The target is the galactosamine-specific IIA component of a Lactobacillus PTS system.

Target sequence: MAEKELILISHGKMAEGVKASAELIMGEQEHVHTVCLLPSEGPDDFKKKFEDQISGMNIDDVTVFADLMGGTPANVVSRLIMGGQKIHLISGMNLPLVIEWLNSQMSGAESDYVTAGKAGIVDVTEMLANMKK

Starting minibinder sequence: SLTLKEMEAQLKEIVKEYPDNIEIRRPFEYFAFYYEMSKKLAAALAAIDDDDPDYETMAKNVAELRHMARIFYNRVLHTVRKLQQ

This is the structural model for those sequences.
């Protein structure tokens, strides 16, 4: 069975930072990759880097988490999807979302990533106050 | 399927077997945090009526804490399986 792959994409090096944080917590992650839009780059530069990254992968096994819906990274990948690539793209990535993907690979369980990513944003101040009830 | 209490008992035995493995101890520490917080919040939730304006939020937070605990339980088991290969 072909390996599942996760590609993190972002404006600037956010994707690299999220990967590094995930690895600190969850250990080294061979199947998590990053493609960053650098300040000097435009859509064509990003597209070439992204296509190079997925070269040799089974596209049905590729999941992409983008920083921001409507930004250049997400829009480049969205255009590939509209052109027929069967990439699974989710935007608004956070560390809980990446951890959820990693857990799904470790456990073999399917996950609702959008629900999990949203659930990982918690008002901790409120939660702590509620524990005193 | 295991309860969080059963998971905790299993993880405590695993930590004893691999006392110096950071890839076991760190996720165990995360498991312990989430499980303990889930118990505290669940106790607070049990003390209020289900029409309290905070009820739904507290219930969602309990569920998220338990979900995170299970993730780190899985993370420990993943390391153990690799060590036993």
């Amino acid at each position: 069975m072909a390996e599942k792959e996760l590609i993190l994409i972002s404006h600037g090096k956010m994707a690299e930072g999220v990967k590094a944080s995930a690895e600190l917590i969850m250990g080294e992650q061979e199947h998590v990759h990053t493609v960053c839009l650098l300040p000097s780059e435009g859509p064509d530069d990003f597209k070439k880097k992204f296509e190079d990254q997925i070269s040799g992968m089974n596209i049905d096994d590729v999941t992409v988490f983008a920083d921001l819906m409507g930004g250049t990274p997400a829009n480049v990948v969205s255009r590939l999807i509209m052109g027929g690539q069967k990439i699974h793209l989710i935007s608004g990535m956070n560390l809980p979302l990446v951890i959820e993907w990693l857990n799904s690979q470790m456990s073999g369980a399917e996950s609702d990533y959008v629900t999990a990513g949203k659930a990982g944003i918690v008002d901790v101040t409120e939660m702590l106050a509620n524990m005193k009830k | 399927s295991l309860t969080l209490k059963e998971m905790e008992a299993q993880l405590k035995e695993i930590v004893k077997e691999y006392p110096d493995n950071i890839e076991i101890r760190r996720p165990f520490e995360y498991f312990a945090f989430y499980y303990e917080m889930s118990k505290k919040l669940a106790a607070a939730l049990a003390a209020i009526d289900d029409d309290d304006p905070d009820y739904e939020t507290m219930a969602k937070n309990v569920a998220e804490l338990r979900h995170m605990a299970r993730i780190f339980y899985n993370r420990v088991l993943h390391t153990v399986r690799k060590l036993q290969q």

However plausible they seem, all structures and binding effects here are computed, not measured.

## Round 1: position 80

Problem: What follows from changing V to E at position 80, in the binder's third helix?

Solution: The change is predicted to be severely damaging and is dropped. V80 has no steady target contact, yet the variant cannot be placed reliably on the target. No lost contact explains this; the new charge may disturb the binder's own fold.

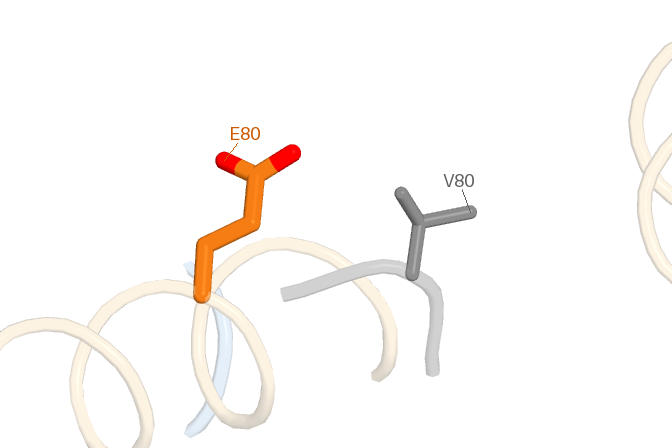
V to E at position 80, overlaid on the earlier pose, with the old side chain gray and the new orange; target residues, blue in close-ups, are too distant to appear. These views use one predicted model apiece and draw its polar contacts as dashes; only those that persist from model to model count as bonds in the text.

## Round 2: positions 39 and 75

Problem: How does the binder fare with K to R at position 39 (helix 2) and R to A at position 75 (helix 3)?

Solution: The pair is predicted to be tolerated, without gain, so the baseline stays. Neither residue at 39 engages the target. A75 keeps contact with target M106 but loses arginine's packing and backbone hydrogen bond with M26. Binder R26 and Y30 newly rest against target I25, which may compensate.

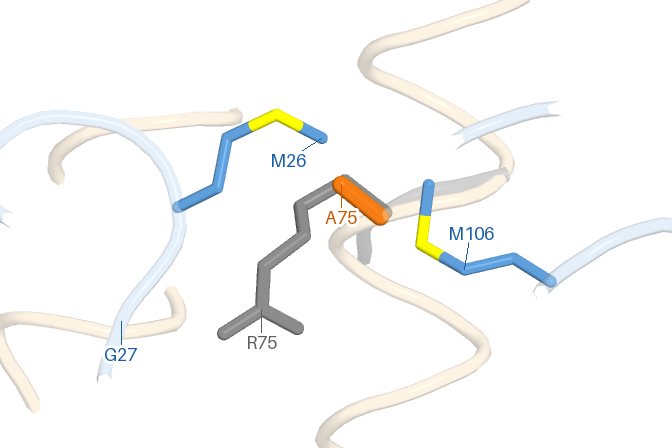
R to A at position 75, with target M26, G27 and M106.

## Round 3: positions 41 and 67

Problem: What about L to Y at position 41 (helix 2) with H to Y at position 67 (helix 3)?

Solution: This is predicted to be damaging and is not kept. In the baseline, L41 nestles against target M127, N130 and M131, while H67 hydrogen-bonds to target E100. The variant's placement is uncertain, though either bulky tyrosine might crowd its site.

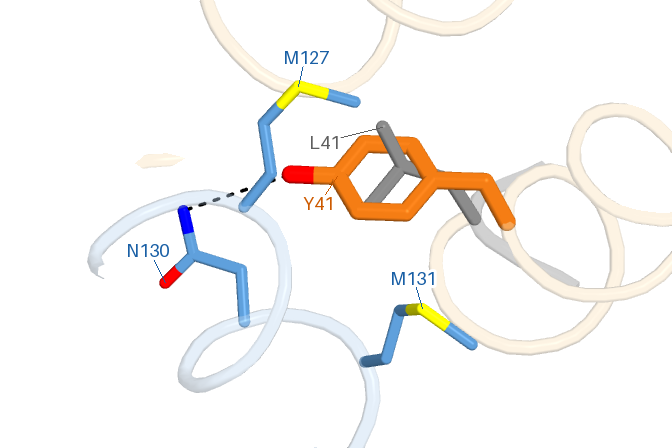
L to Y at position 41, with target M127, N130 and M131.

## Round 4: position 67

Problem: What does H to R at position 67 do alone?

Solution: It is predicted to be tolerated, leaving the baseline in place. The hydrogen bond to target E100 becomes a salt bridge. Arginine complements that acid, but the cost of immobilizing and desolvating it may cancel the benefit.

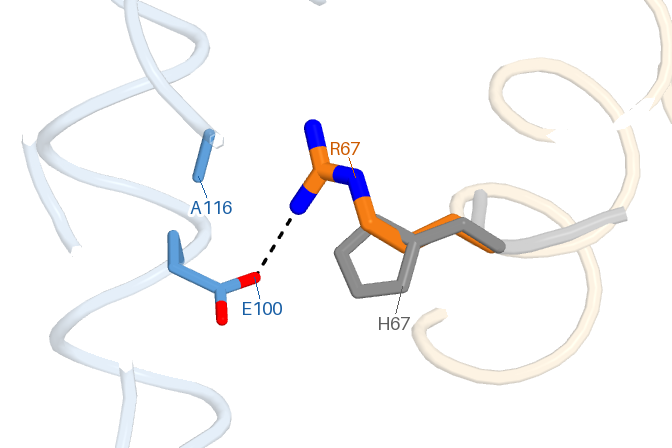
H to R at position 67, with target E100 and A116.

## Round 5: positions 40 and 75

Problem: What comes of K to R at position 40 (helix 2) and R to Y at position 75?

Solution: Together they are predicted to be advantageous, and both enter the baseline. Position 40 has no lasting target contact before or after. Y75 preserves the hydrogen bond to the target's M26 backbone and the packing against M26 and M106, although binder F72 loses touch with M26. An aromatic ring may suit these methionines, but neither change is tested alone.

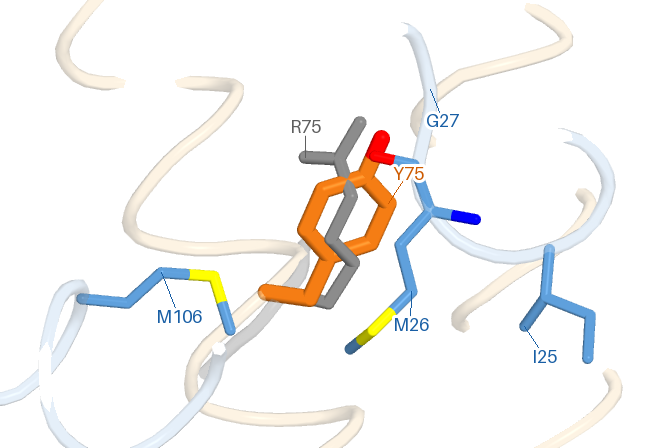
R to Y at position 75, with target I25, M26, G27 and M106.

## Round 6: positions 54 and 71

Problem: How do D to S at position 54 and I to Q at position 71, both in helix 3, play out?

Solution: They are predicted to be damaging and are discarded. D54 lies against target N130 and K133, forming a salt bridge with the latter. S54 removes a negative charge near target E126 but offers only a hydrogen bond to K133. Q71 gains hydrogen bonds to target E100 and N103 while losing isoleucine's packing against I99. The new bonds may not repay the lost charge pairing and nonpolar contact.

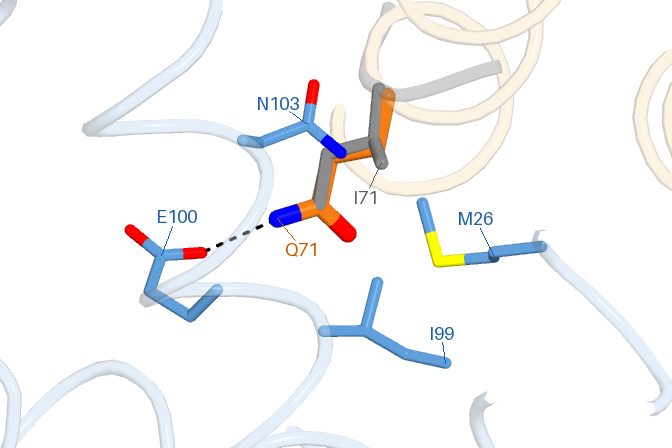
I to Q at position 71, with target M26, I99, E100 and N103.

## Round 7: position 67

Problem: With R40 and Y75 present, what does H to R at position 67 do?

Solution: Here it is predicted to be damaging, so H67 stays. Arginine again replaces the hydrogen bond to target E100 with a salt bridge, and the contacts do not explain why the outcome differs from round 4.

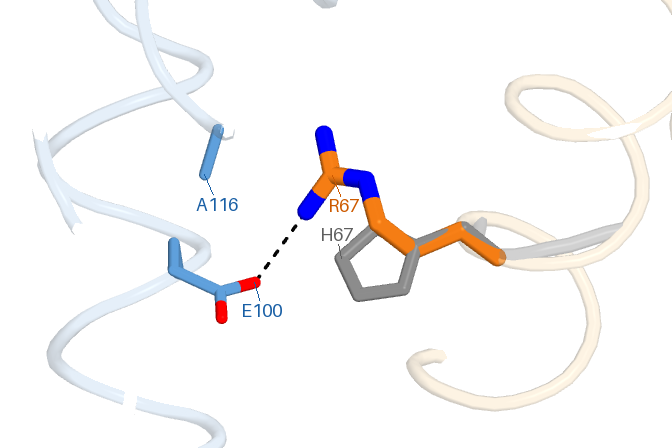
H to R at position 67, beside target E100 and A116.

## Round 8: positions 44 and 75

Problem: What happens with A to M at position 44 (helix 2) and Y to L at position 75?

Solution: The combination is predicted to be highly damaging, and neither change is kept. M44 retains contact with target M131 and also reaches K133. L75 still meets target M26 and M106 but cannot make the side-chain hydrogen bond. Since the tolerated A75 variant also lacks that bond, leucine's branched shape or the bulk at 44 may matter too.

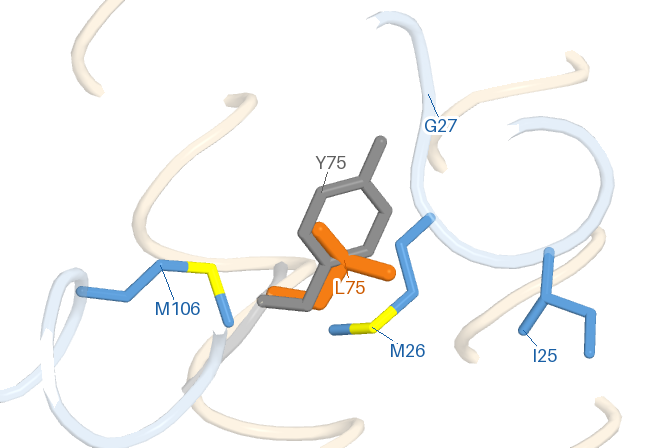
Y to L at position 75, with target I25, M26, G27 and M106.

## Round 9: positions 41 and 54

Problem: What is the effect of L to K at position 41 with D to N at position 54?

Solution: The predicted effect is severely damaging, and the baseline holds. No dependable binding arrangement emerges. Plausibly, lysine's charge sits poorly beside target M127 and M131, while neutral asparagine forfeits the salt bridge to K133.

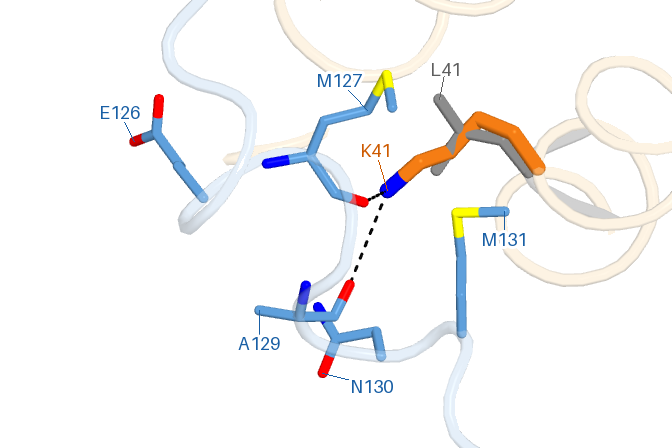
L to K at position 41, with target M127, N130 and M131.

## Round 10: positions 30 and 77

Problem: How does the design respond to Y to F at position 30 (helix 2) and L to M at position 77 (helix 3)?

Solution: This pair is predicted to be damaging and is set aside. Either ring at 30 leans on target I25, position 77 remains without a steady partner, and binder R26 gains packing against target L24. These contacts leave the decline unexplained.

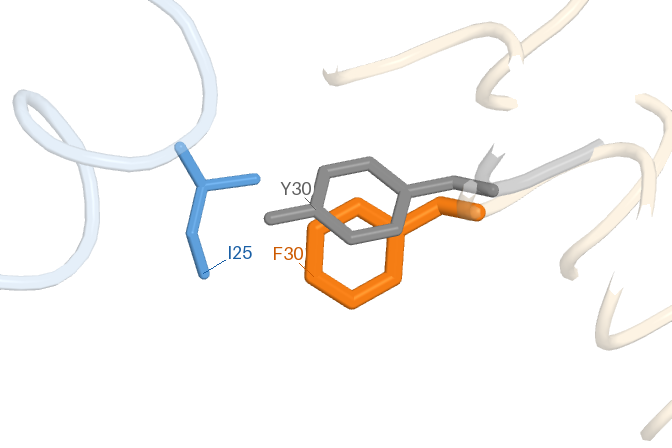
Y to F at position 30, with target I25.

## Round 11: position 57

Problem: What results from T to A at position 57, in helix 3?

Solution: Alanine is predicted to be tolerated, making no real difference, and T57 stays. Both residues only graze target E126, suggesting that threonine's hydroxyl adds little.

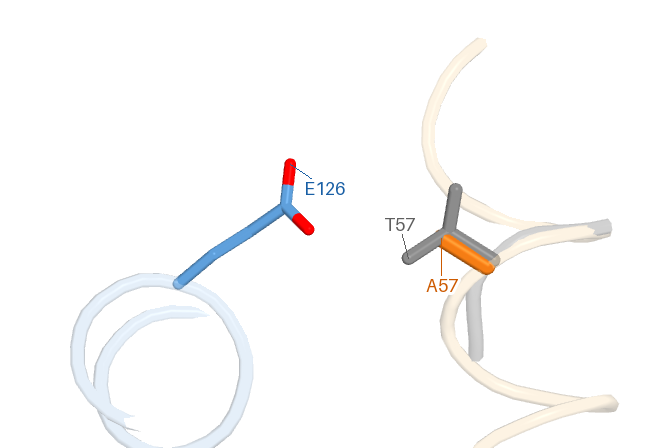
T to A at position 57, with target E126.

## Round 12: positions 67 and 75

Problem: Where do H to M at position 67 and Y to W at position 75 lead?

Solution: They are predicted to be strongly damaging and are dropped. The model finds no trustworthy placement. Methionine cannot replace histidine's hydrogen bond to target E100, and tryptophan may be too large beside target M26 and M106; either could be responsible.

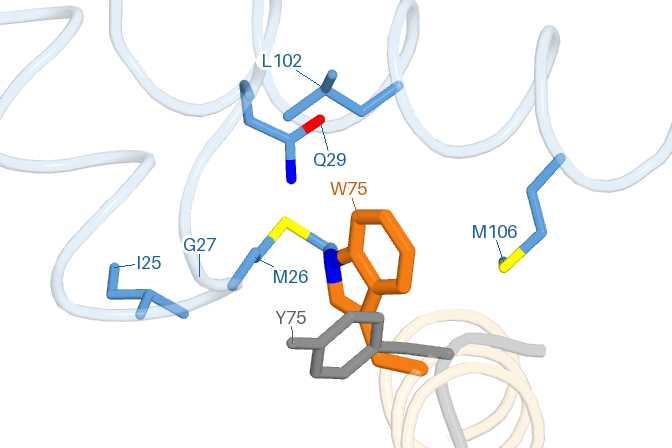
Y to W at position 75, with target M26, L102 and M106.

## Round 13: positions 41 and 74

Problem: What about L to F at position 41 with N to H at position 74 (helix 3)?

Solution: The variant is predicted to be very damaging, so the baseline stands. F41 touches target M127 and M131 but no longer N130, and binder M37 loses target M131, perhaps displaced by the ring. H74 merely brushes target N103 and S107, whereas asparagine hydrogen-bonds to N103. A new hydrogen bond from binder Y75 to the target's G27 backbone apparently cannot compensate.

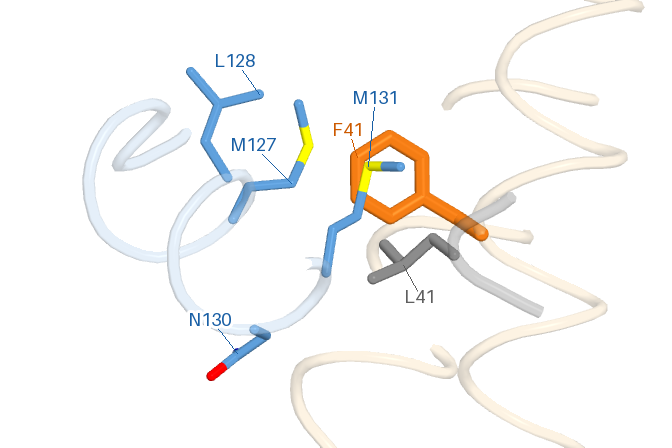
L to F at position 41, with target M127, L128, N130 and M131.

## Round 14: positions 54 and 78

Problem: What follows from D to Y at position 54 and H to L at position 78 (helix 3)?

Solution: The prediction is severely damaging, and both changes are discarded. They remove the acid that pairs with target K133 and the ring that rests on target M106. With the variant's position unresolved, which loss matters more is unclear.

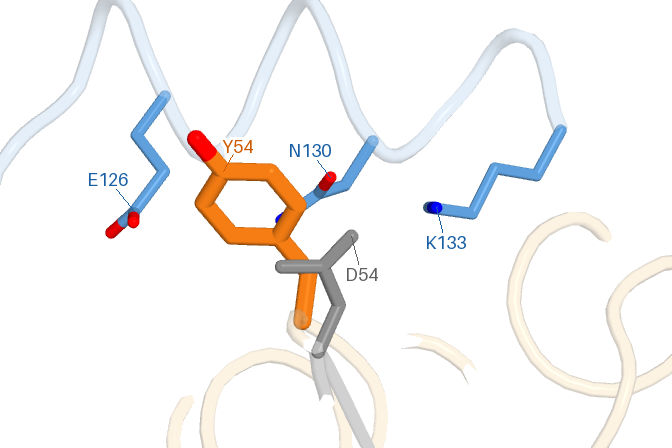
D to Y at position 54, overlaid on the earlier pose, with target E126, N130 and K133.

## Round 15: positions 7 and 75

Problem: How do M to K at position 7 (helix 1) and Y to K at position 75 fare?

Solution: They are predicted to be advantageous, and both are carried forward. Neither residue at 7 holds a target contact. K75 keeps the backbone hydrogen bond to target M26 and the packing against M26 and M106, while binder F72 regains M26. Lysine's slender chain may leave F72 more room, though K7 could also contribute.

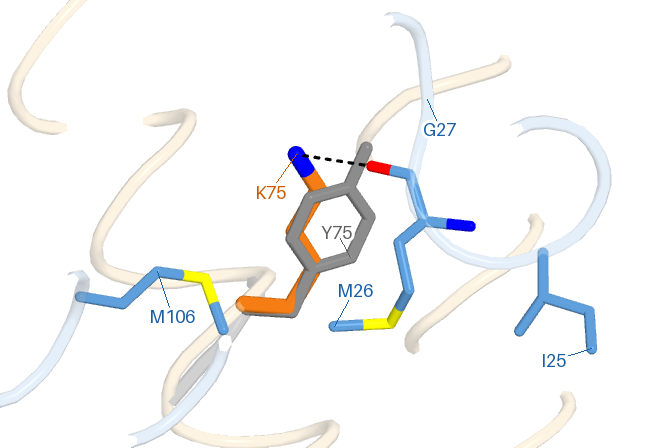
Y to K at position 75, with target I25, M26, G27 and M106.

## Round 16: position 64

Problem: What does E to Q at position 64, in helix 3, do?

Solution: Glutamine is predicted to be advantageous and joins the baseline. Both residues sit against target A119, and elsewhere binder I48 loses contact with target K133. No added contact explains the gain; a neutral amide may be easier than a charge to bury beside alanine.

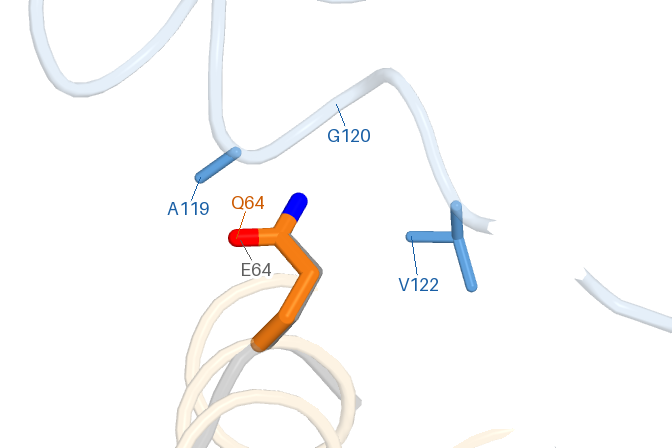
E to Q at position 64, with target A119, G120 and V122.

## What the predictions favor

The best design carries K7, R40, Q64 and K75. It is predicted to bind far better than the start, with a confidently modelled interface.

Final sequence: SLTLKEKEAQLKEIVKEYPDNIEIRRPFEYFAFYYEMSKRLAAALAAIDDDDPDYETMAKNVAQLRHMARIFYNKVLHTVRKLQQ

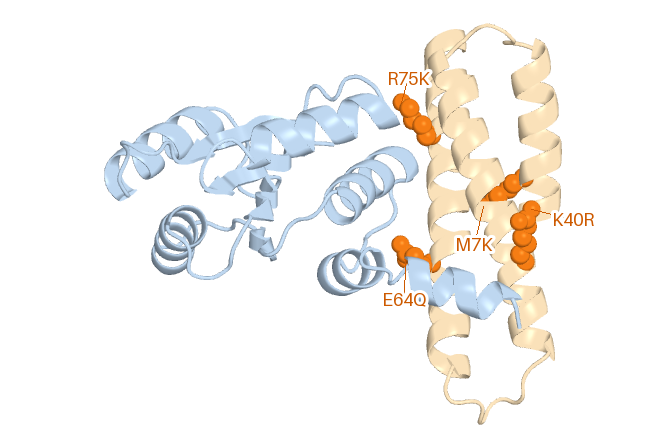
The final complex, with the target pale blue, the binder pale orange and side chains that differ from the start as orange spheres.

The predictions favor nonpolar binder residues against the target's methionine-rich surface: M37, L41, A44 and L65 at target M127 and M131, Y30 and F72 around target I25 and M26, and I71 at target I99. Binder position 75 appears best served by a side chain that both packs and donates a hydrogen bond, especially lysine, and position 64 by neutral glutamine.

The favored design also keeps its polar pairings: binder D52 and D54 with target K133, H67 with target E100, N74 with target N103, and R26 with the target's L24 backbone.

The predictions discourage glutamate at binder position 80 and show no benefit from arginine at 67. Less certainly, because these changes come in pairs, they argue against aromatic or charged residues at 41, removing the acid at 54, and leucine or tryptophan at 75.